Engineer: A histidine sits at the end of a leucine-rich helix on our target, a DUF934 domain-containing protein.

The target sequence is MANHHVLNSKGADISQNDTWLALSTNELPDGIALSHISLLELLHKQEKLDIVLPLTDLLNAEGKLAGGLLQQLHQLLTEHASRVGVWVTSDNDTDTLVGLSEFLLQQNLIVIHVPAFTDGRGFSYAQTLRQMGYEGEIRMAGKFGRDQIAYLLRAGADSFVINEHDMQSISDISQAFNALASSYDGRNAAALPMFAGA

The starting minibinder is SNATVLKARYDKDKDEKIYEVFFPNGQVATAIIDKNGKVTVVLRDKNGNVLAEGEEVSDEAFDYLVIAQLLFMKAQKEGKTEIEVKLN

A model of the two together, with the target as the first chain:
Amino acid sequence: MANHHVLNSKGADISQNDTWLALSTNELPDGIALSHISLLELLHKQEKLDIVLPLTDLLNAEGKLAGGLLQQLHQLLTEHASRVGVWVTSDNDTDTLVGLSEFLLQQNLIVIHVPAFTDGRGFSYAQTLRQMGYEGEIRMAGKFGRDQIAYLLRAGADSFVINEHDMQSISDISQAFNALASSYDGRNAAALPMFAGA
Amino acid sequence: SNATVLKARYDKDKDEKIYEVFFPNGQVATAIIDKNGKVTVVLRDKNGNVLAEGEEVSDEAFDYLVIAQLLFMKAQKEGKTEIEVKLN
Repeated sequence: MANHHVLNSKGADISQNDTWLALSTNELPDGIALSHISLLELLHKQEKLDIVLPLTDLLNAEGKLAGGLLQQLHQLLTEHASRVGVWVTSDNDTDTLVGLSEFLLQQNLIVIHVPAFTDGRGFSYAQTLRQMGYEGEIRMAGKFGRDQIAYLLRAGADSFVINEHDMQSISDISQAFNALASSYDGRNAAALPMFAGA
Repeated sequence: SNATVLKARYDKDKDEKIYEVFFPNGQVATAIIDKNGKVTVVLRDKNGNVLAEGEEVSDEAFDYLVIAQLLFMKAQKEGKTEIEVKLN
């Protein structure tokens, strides 16, 4: 049984079809990390894999892409017809993202891990990625509240990792998605400035 | 860091795949995938003494082993039974 669920942008649970495996790190919940030995075993079977690499493992001490080793691993996994993504922790300035734009824009998935219940940095990361032109999937993970989901969707997030303890409220979460969508659909014309002012 | 050589080969007699990563200090990380798909990983010093086994082997050495594996999988599609890649 999974310790977490993945919800799409409409609040539907897509966990049964989610294929992403995170290479081991201390930043993600136990039970979703893939060990390096497991990676060797899976590739030996010639399985196509969807692998999330931790961005910090790709960086040197100065916050730049390190060497070429992990970039070469990323390229070889992609040539193996595996999809590759990265996860980032939103505890740093968005300048890190801008400095890595060429690399990040190539990713099939970017997971933004929110390490604590703070709302500004996860939103800023998602917004910055979209402003940079990233068109892949943005997934939110870690410690964000139900009330932040609308902000994160507006910033460009596509999917959300929800832990199993919050699943008792999945119906309420889905209903919150629907209530927010109805509110936006019903917003008055004076509050729609772009087309009213253009 | 700076592995210097990657090697991979298929041992037809044992039905095993062997991956080796050589470092400048003489250390060698080896992964063996046996006929049943079981992976054994070991890091040895220049004298052959075991320094680390299994998941105790560094993530860097593992990354090189996976790179060697992916390169060998490409070479096998071309009919090769071994590769040696020198890194600079």

How do they meet?

Analyst: All structures and binding effects here are predicted, not measured. That histidine, His44, touches the binder's strands. The binder's helix lies across the target's Leu40 and a second helix bearing Leu69, Leu73, Leu76 and His80.

Engineer: Up, down or flat: how does K74Y in the binder affect binding?

Analyst: Down, in the prediction. Binder Lys74 forms a salt bridge with target Glu79. Tyrosine gives that up and, in a shifted pose, takes target Leu76, Leu77 and His80 away from binder Leu70, apparently a poor trade.

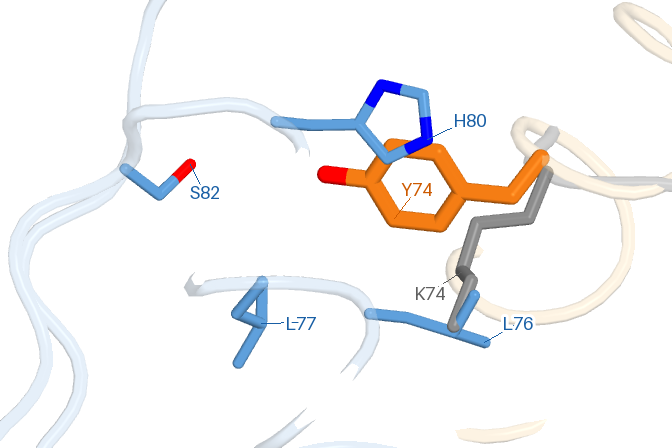
K74Y near target Leu76, Leu77 and His80, with the old binder overlaid on the new pose, old side chain gray, new orange and target blue. Each close-up shows one of several predicted models, with close polar atoms joined by dashes; the discussion ignores those that don't recur across predictions.

Engineer: Real talk, is E55N bad news?

Analyst: No, predicted binding rises, making this the working design. Glu55, in a binder loop, hydrogen-bonds to target Ser35 and rests against Ile37, while asparagine only grazes Ile37. The contacts don't explain the gain.

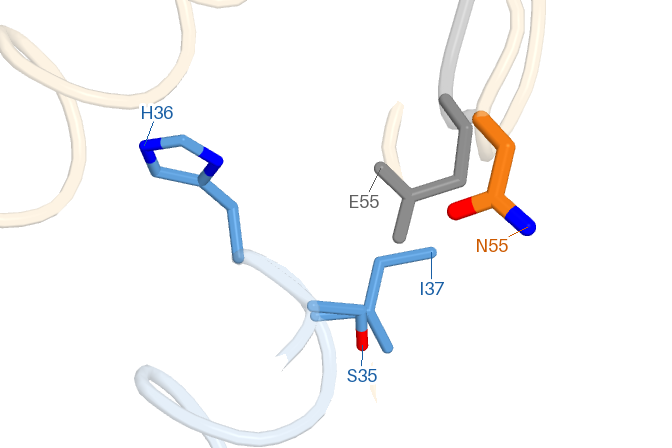
E55N near target Ser35, His36 and Ile37.

Engineer: Would V39P+Q69R be preferred over the working design?

Analyst: No, the working design is predicted to bind far better. Binder Val39, on a strand, touches target Ile37, Leu40 and Glu41, and helical Gln69 hydrogen-bonds to target Leu40's backbone. The variant has no reliable placement, so its contacts can't be read.

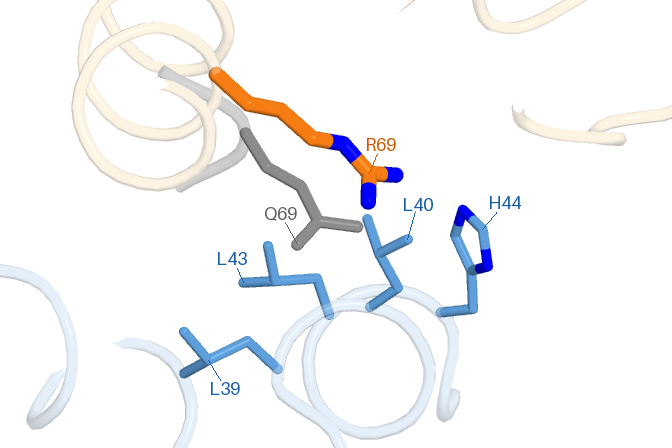
Q69R near target Leu39, Leu40, Leu43 and His44.

Engineer: Is V39P+N55E+F62L+Q69R tolerated without loss of affinity?

Analyst: Yes, predicted affinity even improves, and all four changes carry forward. The pose shifts: binder Pro39 meets target His44, the restored Glu55 meets Leu40, and Leu62 meets Leu39. Binder Arg69 hydrogen-bonds to the backbone of target Leu42, Leu43 and Lys45, plausibly capping the helix end, where carbonyls lack partners. Since V39P+Q69R fails without the other changes, context evidently matters.

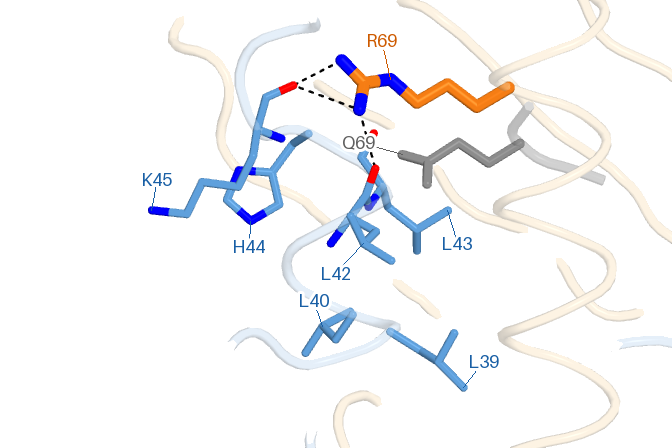
Q69R near target Leu42, Leu43, His44 and Lys45.

Engineer: Up, down or flat for I67T+R69K+L70M+K77A?

Analyst: Sharply down, as modelled. Lysine keeps arginine's backbone bonds but loses target His44. Methionine keeps binder Leu70's neighbors but loses its backbone bond to target His80. Threonine loosens binder Ile67's hold on target Leu76, and alanine drops a faint His80 contact. These small losses may add up.

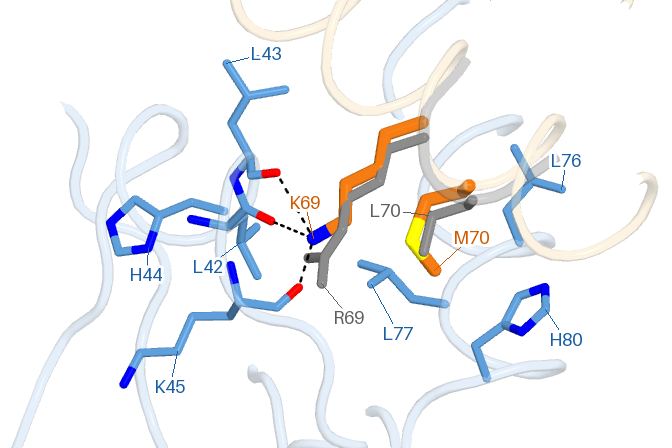
R69K+L70M near target Leu43, His44, Leu76 and His80.

Engineer: Is R69Y bad news?

Analyst: Yes, predicted binding suffers badly, and no dependable pose emerges. A rigid tyrosine probably can't reproduce arginine's bonds around the target's helix end.

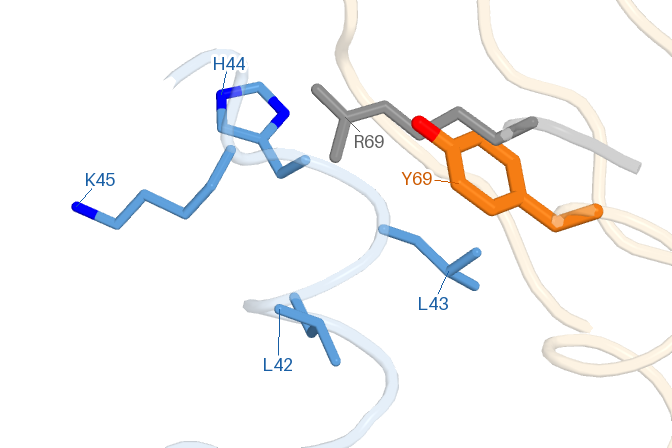
R69Y near target Leu42, Leu43, His44 and Lys45.

Engineer: Would P39Y+I67F be preferred?

Analyst: No, the prediction favors the working design. Binder Tyr39 adds target Leu40, and Phe67 adds target Leu69 and Gln72, but binder Arg69 loses His44. The rings may fit poorly despite touching more.

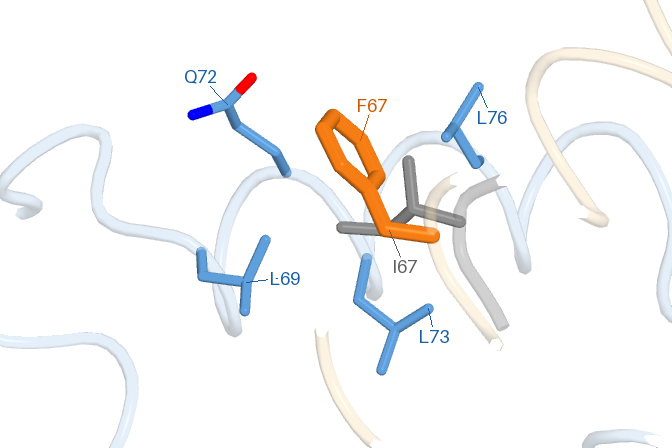
I67F near target Leu69, Gln72, Leu73 and Leu76.

Engineer: Is E55M+D59L+L62T+Y64Q tolerated?

Analyst: No, much predicted affinity is lost. Binder positions 59 and 62 still touch target Leu39, but Met55 and Gln64 barely reach target Leu40 and Leu69, which their predecessors lie against. Polar threonine and glutamine may cover leucines poorly, though no single change is isolated.

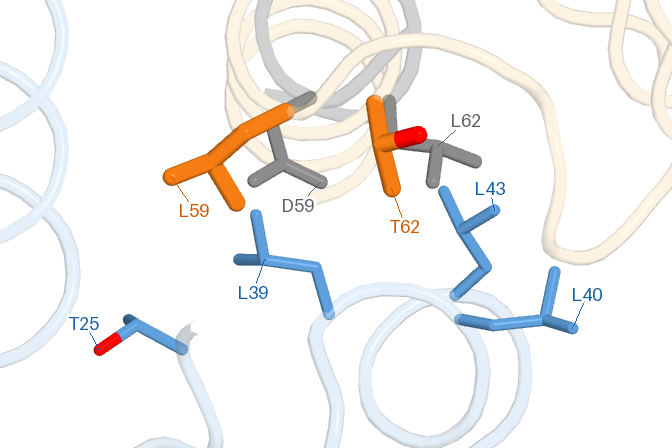
L62T+D59L near target Leu39, Leu40 and Leu43.

Engineer: Up, down or flat for A31G+I67L+R69S+K74R?

Analyst: Down, by prediction. The pose moves, and binder Ser69 lacks arginine's backbone bonds. Glycine loses a faint touch on target Leu43, and binder Leu67 trades target Leu76 for Leu69 and Leu73. Binder Arg74 gains a salt bridge to target Glu79, apparently too little compensation.

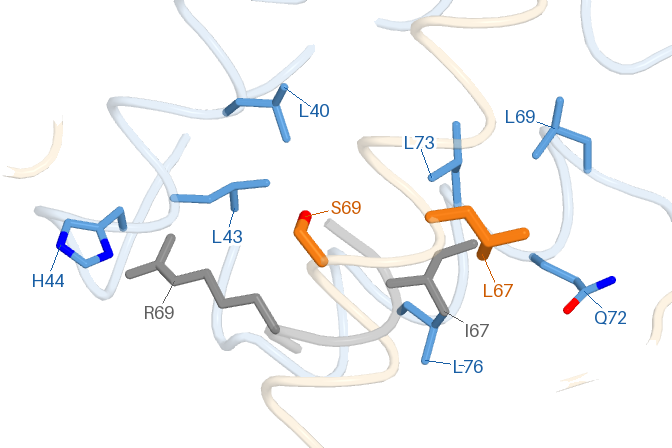
R69S+I67L near target Leu43, His44, Leu69 and Leu73.

Engineer: Real talk, is G37N+P39Q+E55S+V66L bad news?

Analyst: Yes, computed binding suffers. Binder Asn37 and Gln39 gain hydrogen bonds to target Gln46 and the Leu40 backbone. However, Ser55 barely reaches Leu40, Leu66 loses valine's contact with target Leu39, and binder Arg69 leaves His44. The new bonds may not repay the lost packing.

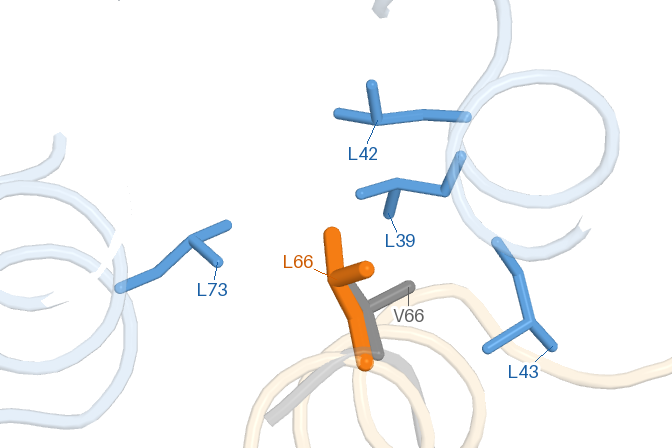
V66L near target Leu39, Leu42, Leu43 and Leu73.

Engineer: Would V66A+I67G+L70V+L71I be preferred?

Analyst: No, the working design is expected to bind far better, and the variant finds no trustworthy pose. These binder helix positions cover target leucines 39, 42, 43, 73, 76 and 77. Smaller side chains probably hollow out that core, and glycine may weaken the helix.

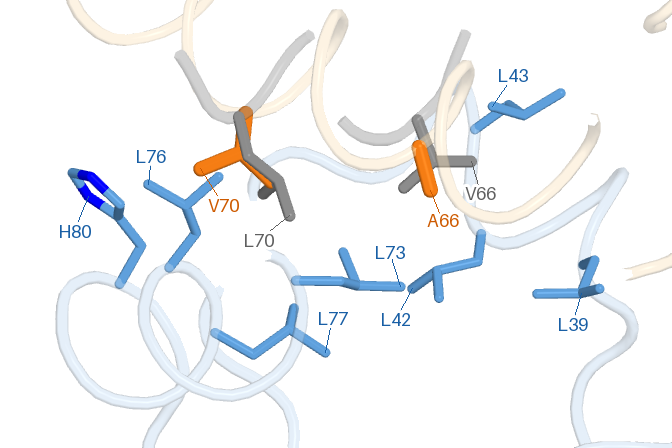
L70V+V66A near target Leu43, Leu73, Leu76 and Leu77.

Engineer: Is P39V+D63Q tolerated?

Analyst: No, predicted affinity falls steeply. Binder position 63 swaps target Leu69 for Leu23 and Leu39. Val39 keeps target His44 and adds Leu43, but binder Ile33 and Arg69 both lose His44. That loosening may contribute, though the contacts hardly explain so large a drop.

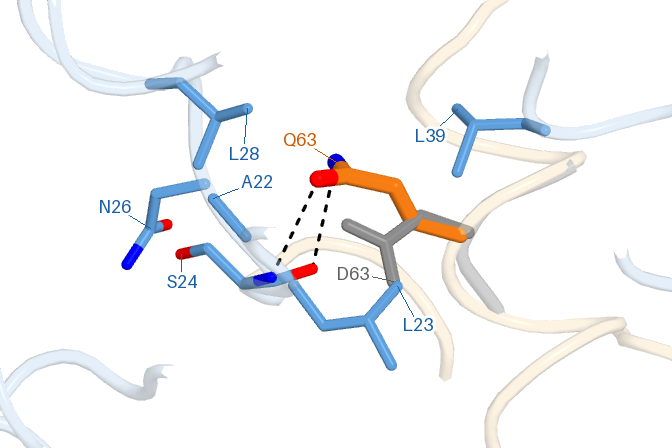
D63Q near target Leu23 and Leu39, with the old binder overlaid on the new pose.

Engineer: Up, down or flat for D63I+I67M?

Analyst: Up in the prediction, and this becomes the working design. Binder Asp63 touches target Leu69, whereas isoleucine reaches Leu39, Leu69 and Leu73. Methionine extends position 67 from target Leu76 to Leu69, Gln72 and Leu73 as well. Some packing on target Leu39 and Leu40 is lost elsewhere. Replacing a charge among leucines and adding flexible reach both make sense, but the credit is shared.

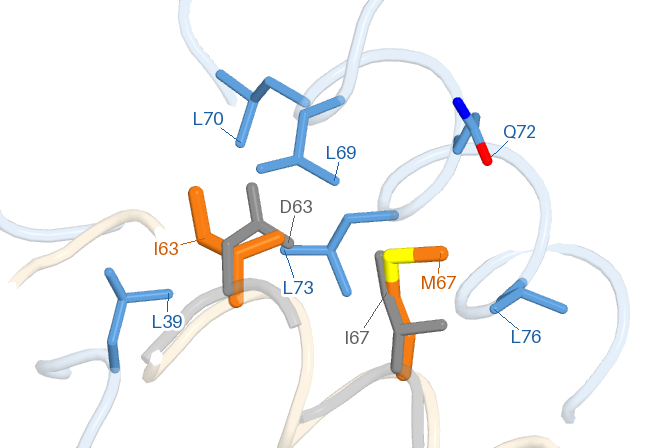
D63I+I67M near target Leu39, Leu69, Gln72, Leu73 and Leu76.

Engineer: Is R69A bad news?

Analyst: Yes, modelled binding suffers. Alanine loses arginine's backbone bonds, and the pose shifts, with binder Tyr19 now bonding to target His44. This lone change suggests that arginine helps hold the binder in place.

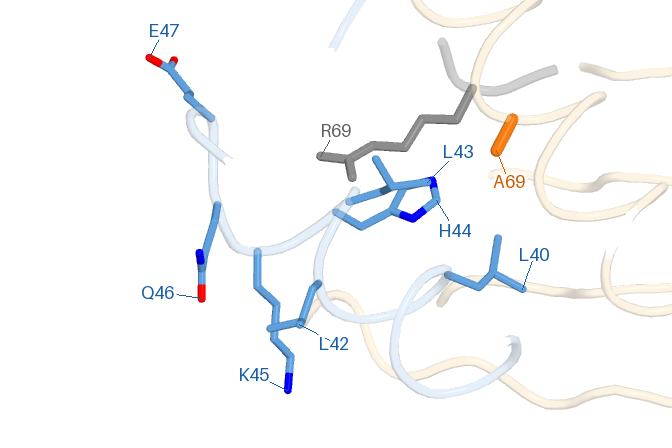
R69A near target Leu42, Leu43, His44 and Lys45.

Engineer: Would G37L+I63F+Y64F+L70I be preferred?

Analyst: No, the prediction strongly favors the working design. Binder Leu37, like glycine, only brushes target His44. The pose shifts, the phenylalanines reach toward target Thr25, and binder positions 67 and 70 both leave target Leu76. Extra bulk at 63 may push the helix off its seat.

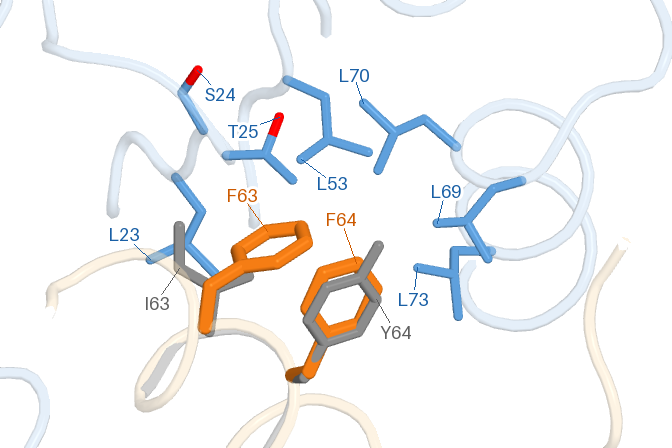
I63F+Y64F near target Leu23, Thr25, Leu69 and Leu73, with the old binder overlaid on the new pose.

Engineer: Is R69W+M73Y tolerated?

Analyst: Yes, predicted affinity is about unchanged, and the working design stays. Tryptophan gives up arginine's backbone bonds but lies against target Leu42, Gln46 and His80. Tyrosine keeps methionine's His80 contact, and binder Tyr19 gains a bond to Gln46. These contacts seem to compensate, so arginine isn't the only option.

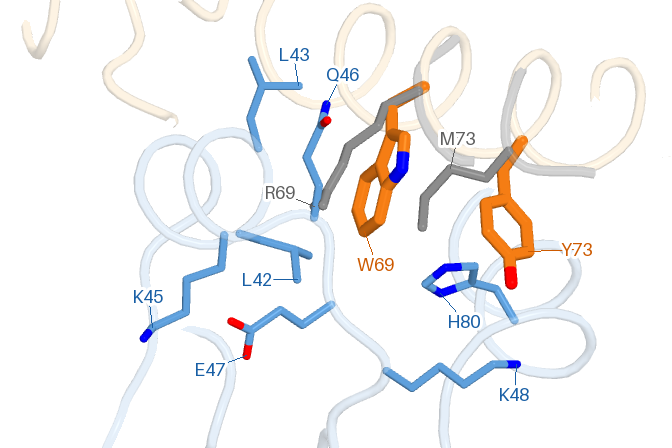
R69W+M73Y near target Leu42, Gln46 and His80.

Engineer: Up, down or flat for A31I+I63R+M67A+R69Q?

Analyst: Far down, as computed. Binder Ile31 gains firmer contact with target Leu43, and Arg63 pairs with target Asp57 but loses Leu73. Alanine keeps only target Leu69 of methionine's partners, and glutamine keeps only the backbone bond to Leu43. Weakening both regions together probably outweighs the gains.

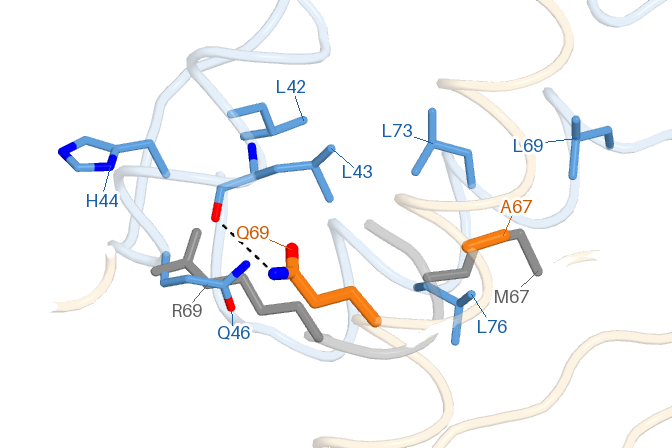
R69Q+M67A near target Leu43, His44, Leu69 and Leu76.

Engineer: Which design comes out best overall?

Analyst: The one carrying V39P+F62L+D63I+I67M+Q69R. It has a confidently modelled interface and is predicted to bind far better than the start.

Its sequence is SNATVLKARYDKDKDEKIYEVFFPNGQVATAIIDKNGKPTVVLRDKNGNVLAEGEEVSDEALIYLVMARLLFMKAQKEGKTEIEVKLN

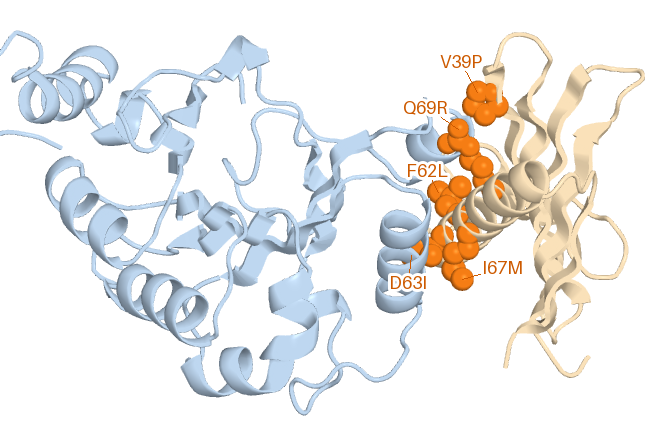
The final complex, target pale blue and binder pale orange, with side chains that differ from the start as orange spheres.

Engineer: What does this target want from a binder?

Analyst: The predictions favor a hydrophobic helix face over the target's leucines: binder Leu62, Ile63, Val66, Met67, Leu70 and Leu71, with Tyr64 alongside. Binder Ile33 and Pro39 cover target His44, and Lys74 pairs with target Glu79. Binder position 69 favors arginine bonding to the target's helix end, though tryptophan together with Tyr73 does about as well.

They disfavor alanine or tyrosine at 69 and tyrosine at 74. On the weaker evidence of combined changes, they also disfavor shrinking the core, polar residues at 62 to 64, and phenylalanine at 63 or 67. Extra contacts often fail to help when existing packing is displaced.